# Antibody recognition of a HotDog ACOT-type domain

A protein surface that mixes charged side chains with small nonpolar patches poses a double problem: a binder must cover the patches and also compensate any charge it takes out of water. The target here, a HotDog ACOT-type domain-containing protein, presented such a surface across a helix and neighbouring strands.

Target sequence: MDAAKRAADSRVSLAIITDPGQANSFGTLHGGVMLRLADECGAVAALRHASGGRITTAAIDSMTFLGPVYVGERVELAAEITYVGRSSLEARIEIFAEPLDRAQRRMVALGYGLYVALDDEGHPRPVPPLLLETASDHRTALAAKARQAVRLARRAEAAATEESESESP

Starting antibody variable domains: VH: QVQLVQSGAEVKKPGASVKVSCKASGYIFLLAYINWVRQAPGQGLEWMGDIYPELGVTQYDKKFQGRVTMTRDTSISTAYMELSRLRSDDTAVYYCARDIDRIQITQGMDVWGQGTTVTVSS VL: DIQMTQSPSFLSASVGDRVTITCRASQGISNDLAWYQQKPEKAPKRLIYAASNLDSGVPSRFSGSGSGTEFTLTISSLQPEDFATYYCQQNYNWPFTFGQGTKLEIK

Structure prediction before any mutation:
């Protein structure tokens, strides 16, 4: 029996300084690099909540880009677990950029990673529930449940559309 | 620049309803909570509830449960608070305020609307 | 509900004075506390969040401290523009309650 865990107990951060090899032709960071970093950061939060073992990425969902990141800036990512199902986890991922010569950090992206905890044989396994203590915890959980409901509705709609197309006269 | 602009003053009779609007600009409306706070003349601040605009999820203080409805229209970045069955003690200035949720730190209400005076009298 | 009690409710002080306002929570709220300044007929303005973090654009003479149940707002050298009403608010649990306010006036 796994005791419930606080989101704070599995929060993680990651920081890098961008380099020219990560830039597009305008001197800004490739969106794909941001997605990879986001996935890595979210996966570590998921791994910590699940108390180790194997974690696989199911999706990077709802990534919203708010502004460019310039080469040479410090990039900081933060992740926390916002929802757990039986074996699945959602992590919120926040991305910030900061010039090296000024303490002017700004949010540049926000998104959600979806992860599944696996046993040694590669099958989904249970994860600890989230412990909700504060209004902030409850706000986060309510929003995450609403996001999950939308995802399930989208999957049901996509499956119905695919079934209908295969049955066309 | 981040701004919340509220609708104008209202005069209502007891038993009526009022709906106050709060138009957001200068940030992505979907990514922050909107709180509603009121202040009766000469009194302190009273939290009424909040809404998460992306999903329409709300939480109300039990004092207002059943009389308050908080909604939004994401296409025009506007939040609404409707209070029904007005009483004279609902006379107050009503504020909307943005609350940006951040990992690791609770921030409170960083941007406030200018306030909307609602007067309930016969 | 978490009750927030401010002390004093009223304070008369002179320009240049050091002023301390206290806020007590009826239960532990960690550092989930913000301080607001409100001038007559204006919306509140956030000064401090998470008990001790100074908002951008707020003068360095303002500081906040405390955790758990006891919190303070300090103005190290009062200026003419600091005469206002000050509120604390907890954002630890719903409803997000405010203190009753501290009115700071010119002596």
């Amino acid at each position: 029996m796994d005791a419930a865990k606080r989101a704070a107990d599995s929060r993680v951060s990651l920081a890098i300084i961008t380099d020219p090899g990560q830039a597009n032709s305008f001197g800004t960071l490739h969106g794909g690099v941001m997605l990879r970093l986001a996935d890595e950061c979210g996966a570590v939060a998921a791994l910590r909540h699940a108390s180790g073992g194997r974690i696989t990425t199911a999706a990077i969902d709802s990534m919203t880009f708010l502004g460019p990141v310039y080469v040479g800036e410090r990039v900081e990512l933060a992740a926390e677990i916002t929802y757990v199902g039986r074996s699945s986890l959602e992590a919120r991922i926040e991305i910030f950029a900061e010039p090296l010569d000024r303490a002017q950090r700004r949010m540049v992206a926000l998104g959600y990673g979806l992860y599944v905890a696996l046993d040694d044989e590669g099958h989904p396994r249970p994860v600890p529930p989230l412990l909700l203590e504060t209004a902030s915890d409850h706000r986060t959980a309510l929003a995450a449940k609403a996001r999950q409901a939308v995802r399930l509705a989208r999957r049901a709609e996509a499956a119905a559309t695919e079934e209908s197309e295969s049955e066309s006269p | 620049q981040v701004q919340l602009v509220q609708s104008g003053a209202e005069v209502k009779k007891p038993g009526a309803s009022v709906k106050v609007s709060c138009k957001a600009s200068g940030y992505i409306f979907l990514l922050a909570y909107i709180n509603w706070v009121r202040q009766a003349p000469g009194q302190g601040l009273e939290w009424m509830g909040d809404i998460y605009p992306e999903l329409g999820v709300t939480q109300y203080d039990k004092k207002f449960q059943g009389r308050v409805t908080m909604t939004r229209d994401t296409s025009i970045s506007t939040a609404y608070m409707e209070l029904s069955r007005l009483r004279s003690d609902d006379t107050a200035v009503y504020y909307c305020a943005r609350d940006i949720d951040r990992i690791q730190i609770t921030q409170g209400m960083d941007v406030w609307g200018q306030g909307t005076t609602v007067t309930v009298s016969s | 509900d978490i009750q927030m009690t401010q002390s004093p409710s009223f304070l008369s002080a002179s320009v240049g004075d050091r002023v301390t306002i206290t806020c007590r929570a009826s239960q532990g709220i960690s550092n989930d506390l913000a301080w607001y300044q409100q001038k007559p007929e204006k919306a509140p303005k956030r000064l401090i969040y998470a008990a001790s973090n100074l908002d951008s654009g707020v003068p360095s003479r303002f500081s906040g401290s405390g955790s758990g149940t006891e919190f303070t707002l300090t103005i190290s050298s009062l200026q003419p523009e600091d005469f206002a009403t000050y509120y604390c608010q907890q954002n630890y649990n719903w409803p997000f309650t405010f203190g009753q306010g501290t009115k700071l006036e010119i002596k």

Every structure and every verdict on binding below came from computation, not from experiment. Residues are numbered sequentially along each chain, without an antibody numbering scheme.

1. Light-chain Asn93Gly removed a CDR-L3 side chain that had hydrogen-bonded to the backbone of target Ala135. Predicted binding improved over the start, and this design became the running best. Glycine only grazed Ala135, while heavy-chain Asn35 gained a hydrogen bond to target Arg139 and heavy-chain Asp101 lost a backbone hydrogen bond to target Arg92. A more flexible loop may have let the interface settle differently.

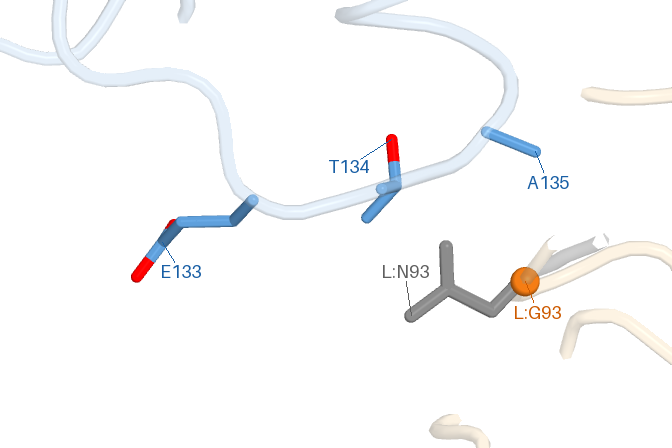
Light-chain Asn93Gly, with the old residue in gray, the new in orange, and target Glu133, Thr134 and Ala135 in blue. These views use one predicted model apiece and draw its polar contacts as dashes; the text follows the consensus of the predictions, so the two can differ.

2. Heavy-chain Leu55Ala and Asp101His replaced a leucine resting on target Ala146 and Arg147 and an aspartate hydrogen-bonded to target Ser136. Predicted binding was essentially unchanged, and the running best stood. Alanine scarcely reached Ala146, but histidine made a backbone hydrogen bond to target Arg92, and heavy-chain Glu54 gained a salt bridge to Arg147. Polar gains may have offset the lost packing.

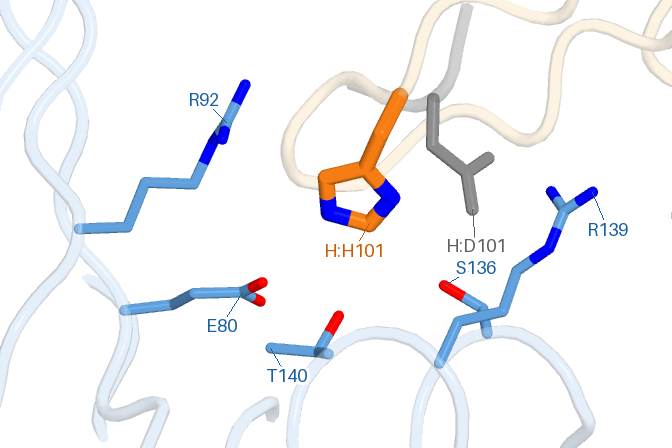
Heavy-chain Asp101His near target Arg92, Ser136 and Arg139.

3. Heavy-chain Ile103Phe enlarged a CDR-H3 residue lying against target Arg11, Ala78, Ala79, Glu80 and Glu94. The swap was predicted to be tolerated, but was not kept. The phenylalanine retained a backbone hydrogen bond to Arg11 and all the packing except that with Ala79, while polar contacts shifted elsewhere. This patch apparently had room for either hydrophobic shape.

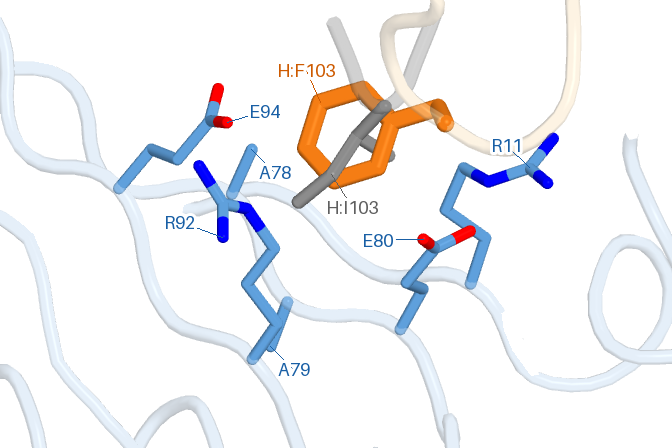
Heavy-chain Ile103Phe among target Arg11, Ala78, Glu80 and Glu94.

4. Heavy-chain Arg102Asp came with light-chain Gly93Leu. The arginine had lain against target Phe96 and Met107, and the glycine had brushed target Ala135. The modelled interaction got weaker. Aspartate formed a salt bridge with target Arg105, and leucine reached target Thr134. These contacts seemingly did not repay the loss of arginine's long packing surface, glycine's flexibility, or both.

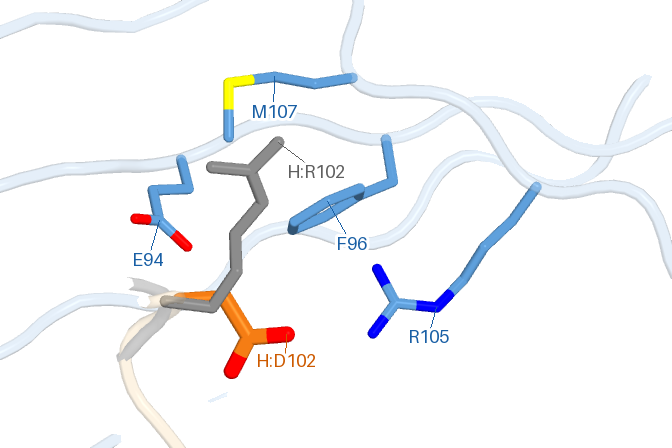
Heavy-chain Arg102Asp beside target Phe96, Arg105 and Met107.

5. Heavy-chain Tyr33Phe was paired with light-chain Tyr92Glu. Tyr33 had pressed against target Arg139 and hydrogen-bonded to its backbone; Tyr92 had covered target Thr134 and shared a backbone hydrogen bond with target Ala135. Predicted binding was greatly reduced, and the antibody could not be placed reliably. Either the missing heavy-chain hydroxyl or the exchange of a light-chain ring for a charge could have been responsible.

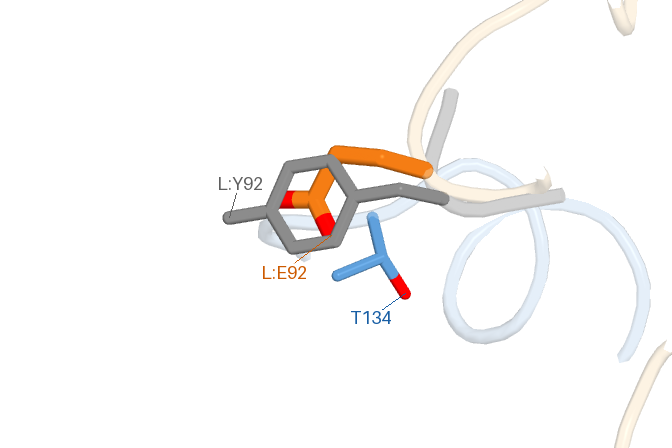
Light-chain Tyr92Glu beside target Thr134.

6. Heavy-chain Gln104Ser altered a residue with no persistent target contact, while light-chain Phe96Leu replaced a ring seated against target Ala135 and Arg139. The design was predicted to bind more weakly. Serine found no partner, leucine hardly reached the ring's former neighbours, and light-chain Trp94 lost its packing against target His138 and Leu142. Reduced bulk beside the helix seemed the likelier cause, although neither swap was tested alone.

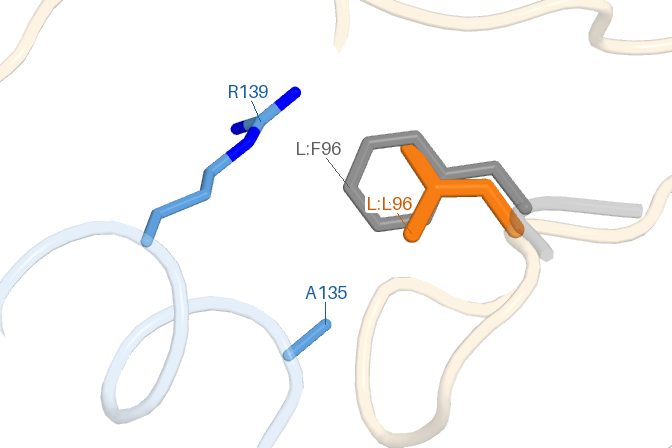
Light-chain Phe96Leu next to target Ala135 and Arg139.

7. Heavy-chain Tyr52Phe and Asp101Ser changed a ring touching target Ala143 and the aspartate bonded to target Ser136. The modelled interaction got much weaker. Phenylalanine still covered Ala143, whereas serine lost the hydrogen bond and only skimmed target Arg92 and Glu94. These modest changes did not explain so large a drop, particularly as Asp101 had been replaced without net cost in design 2.

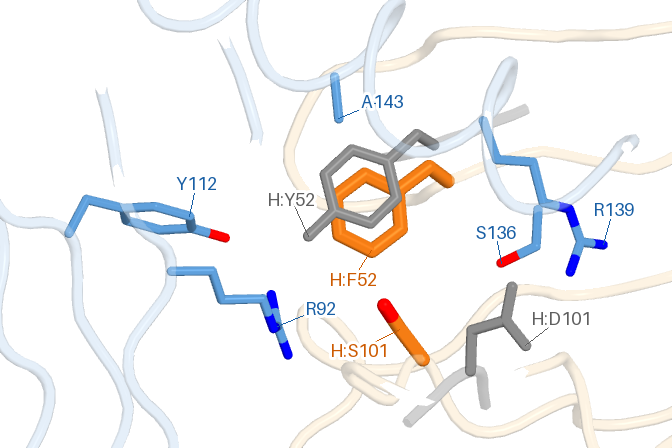
Heavy-chain Asp101Ser and Tyr52Phe with target Arg92, Ser136, Arg139 and Ala143.

8. Heavy-chain Tyr33Gln and Glu54Gln removed the ring against target Arg139 and a negative charge at the fringe of target Arg147. The pair was predicted to be severely damaging, and no dependable bound arrangement emerged. Glutamine can form hydrogen bonds but lacks tyrosine's broad, rigid face, which may have mattered, as may the lost charge.

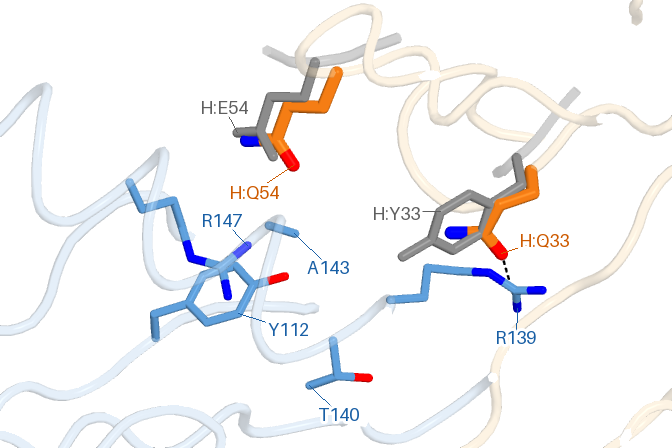
Heavy-chain Tyr33Gln and Glu54Gln near target Arg139, Ala143 and Arg147.

9. Heavy-chain Ile103Met accompanied light-chain Phe96Trp. The isoleucine had occupied the patch around target Ala78, and the phenylalanine had met target Ala135 and Arg139. Predicted binding was reduced. Both replacements kept their packing partners, but methionine lacked the backbone hydrogen bond to target Arg11, and light-chain Trp94 again lost target His138 and Leu142. Taken with design 6, this suggested that phenylalanine's size helped position the neighbouring tryptophan.

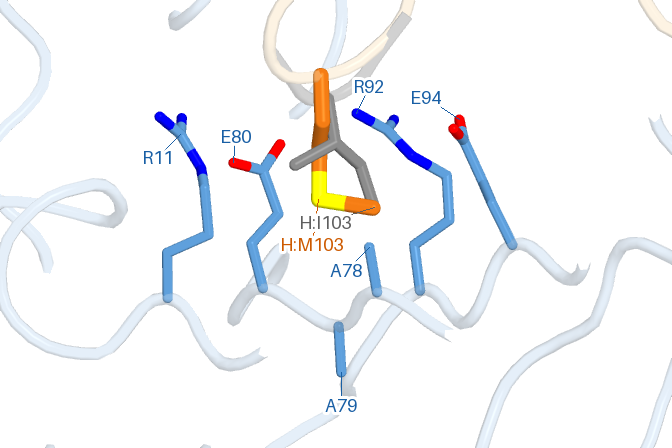
Heavy-chain Ile103Met among target Arg11, Ala78, Ala79, Glu80 and Glu94.

10. Heavy-chain Arg102Asp, this time alone, replaced the arginine lying across target Phe96 and Met107. The design was predicted to bind far more weakly, with no trustworthy model of the complex. A short carboxylate probably suited this nonpolar patch poorly, especially near target Glu94. Why the same swap cost less in design 4 remained unclear.

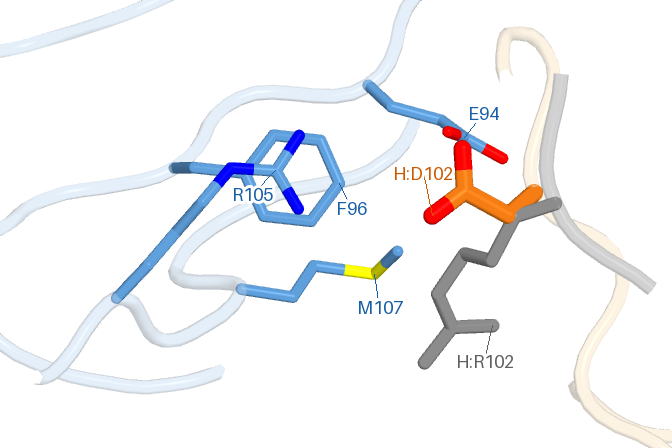
Heavy-chain Arg102Asp with target Glu94, Phe96, Arg105 and Met107.

11. Heavy-chain Leu55Phe and Val57Leu enlarged CDR-H2 residues that had touched the target helix, the first at Ala146 and Arg147 and the second at Leu142. The modelled interaction got stronger, and both swaps entered the running best. Their partners stayed the same, so the larger side chains probably covered the helix more fully. That apparently outweighed lost contacts between heavy-chain Asn35 and target Arg139, and between light-chain Trp94 and target Leu142.

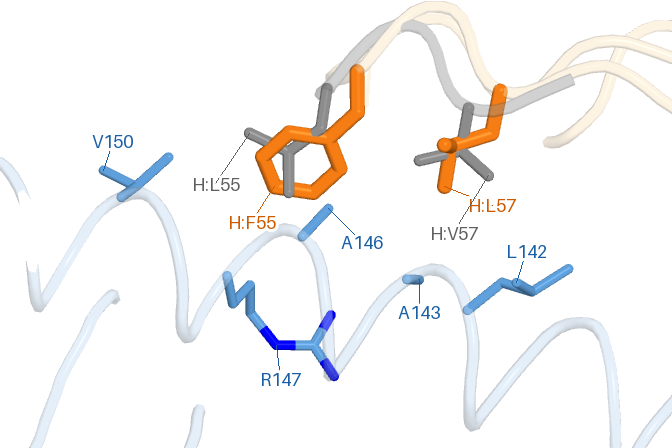
Heavy-chain Leu55Phe and Val57Leu along target Leu142, Ala143, Ala146 and Arg147.

12. Heavy-chain Tyr33Ser and Phe55Tyr altered the ring on target Arg139 and the ring on target Ala146 and Arg147. Predicted binding was sharply reduced. The new tyrosine added contact with target Ala143 and a hydrogen bond to Arg147, but serine made no lasting contact. Light-chain Phe96 also lost Arg139, and CDR-H3 loosened on the target strands. As in designs 5 and 8, losing Tyr33 was the likeliest cause, though none isolated it.

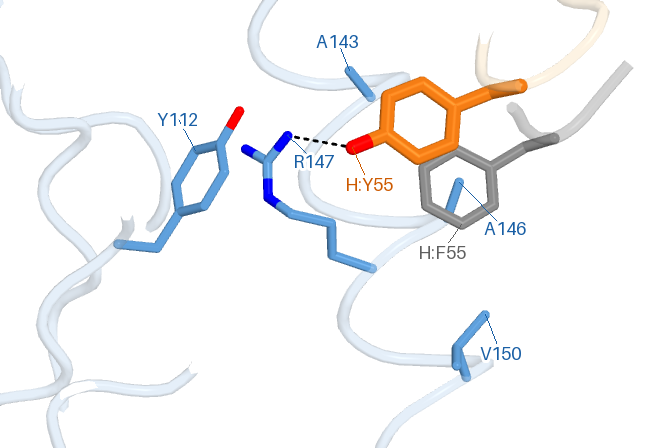
Heavy-chain Phe55Tyr beside target Ala143, Ala146 and Arg147.

13. Heavy-chain Asp99Glu and Asp101Gln replaced one aspartate salt-bridged to target Arg139 and another now only loosely touching target Arg92, Glu94, Ser136 and Arg139. The pair was predicted to be advantageous and joined the running best. Glutamate preserved the bridge, while glutamine lay against Arg92 and hydrogen-bonded to it and to target Thr140. This network plausibly supplied the gain, even though heavy-chain Tyr33 lost its hydrogen bond and heavy-chain Arg102 came near the like charge of Arg92.

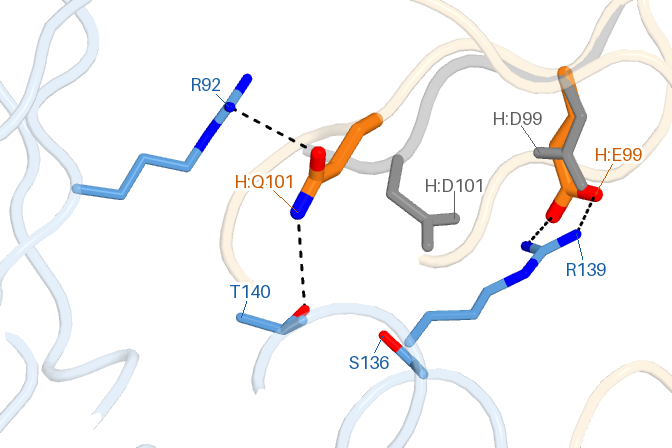
Heavy-chain Asp101Gln and Asp99Glu with target Arg92, Ser136, Arg139 and Thr140.

14. Heavy-chain Asn35Ser and Thr106Lys changed an asparagine at the edge of target Arg139 and a threonine without a regular partner. The design was predicted to bind more weakly. Serine remained marginal and lysine reached target Ser136, but heavy-chain Gln101 shifted toward Arg139, giving up packing and a hydrogen bond with target Arg92. The long lysine may have disturbed that network.

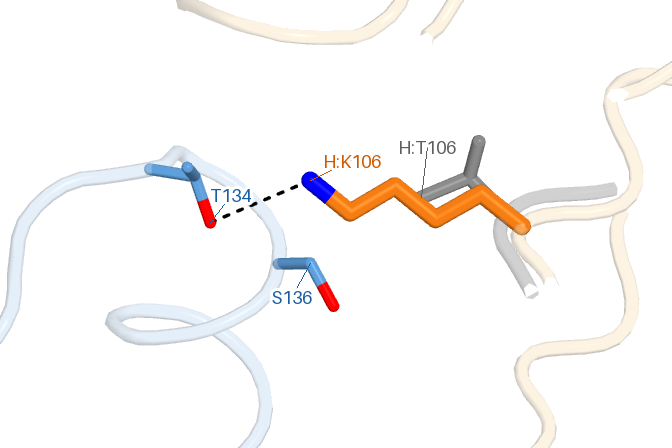
Heavy-chain Thr106Lys near target Thr134 and Ser136.

15. Heavy-chain Glu99Ala removed a carboxylate paired with target Arg139, and light-chain Gly93Gln added a side chain where glycine had skirted target Ala135. Predicted binding was reduced. Alanine had no stable contact, and glutamine stayed peripheral. The missing salt bridge was the simplest explanation, although giving up glycine could have contributed.

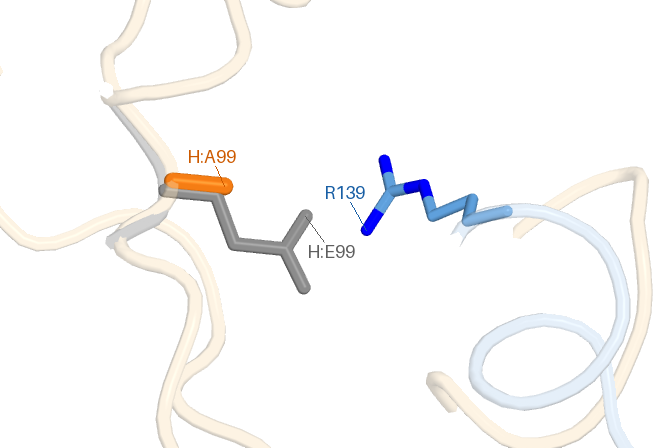
Heavy-chain Glu99Ala beside target Arg139.

16. Light-chain Trp94Asn replaced an indole spread over target Ala135, His138 and Arg139. Predicted binding was about unchanged, so the running best kept its tryptophan. Asparagine made only glancing contact with Ala135, but heavy-chain Gln59 now leaned on Arg139, perhaps compensating. Even a large side chain with broad contacts could thus be replaceable.

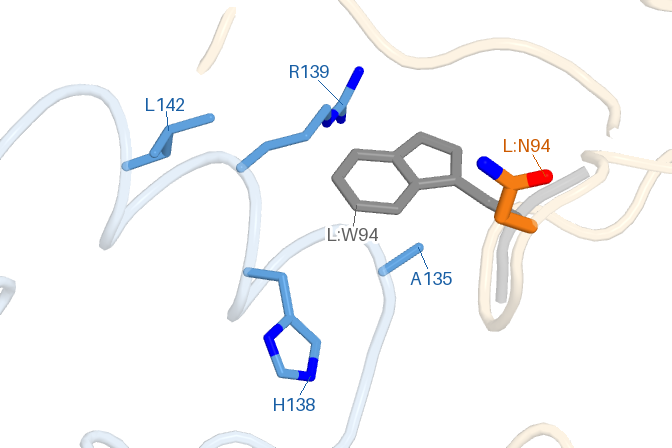
Light-chain Trp94Asn with target Ala135, His138, Arg139 and Leu142.

The best design overall was design 13, carrying light-chain Asn93Gly and heavy-chain Leu55Phe, Val57Leu, Asp99Glu and Asp101Gln. Its interface was modelled with confidence, and it was predicted to bind far more tightly than the start.

Final sequence: VH: QVQLVQSGAEVKKPGASVKVSCKASGYIFLLAYINWVRQAPGQGLEWMGDIYPEFGLTQYDKKFQGRVTMTRDTSISTAYMELSRLRSDDTAVYYCAREIQRIQITQGMDVWGQGTTVTVSS VL: DIQMTQSPSFLSASVGDRVTITCRASQGISNDLAWYQQKPEKAPKRLIYAASNLDSGVPSRFSGSGSGTEFTLTISSLQPEDFATYYCQQNYGWPFTFGQGTKLEIK

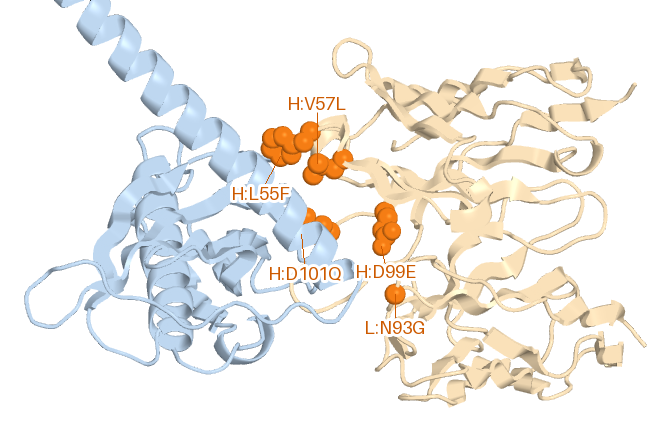
The whole final complex, with the target in pale blue, the antibody in pale orange and side chains differing from the start as orange spheres.

The predictions favoured a binder that surrounded target Arg139 with carboxylates at heavy-chain 50 and 99 and with the rings of heavy-chain Tyr33 and light-chain Phe96. Along the same helix, they preferred larger hydrophobic residues at heavy-chain 55 and 57, tested as a pair, and glycine at light-chain 93. Toward the strands, they favoured heavy-chain Gln101, introduced with Glu99, to link target Arg92 and Thr140. Beside it, the long heavy-chain Arg102 covered target Phe96 and Met107, and either isoleucine or phenylalanine served at heavy-chain 103. Light-chain 94 accepted a much smaller residue.

The clearest thing to avoid was aspartate at heavy-chain 102. Predicted binding also fell in every design that replaced heavy-chain Tyr33 or Tyr52, replaced light-chain Tyr92 or Phe96, removed the charge at heavy-chain 99, or put lysine at heavy-chain 106, though each of those warnings rested on paired swaps.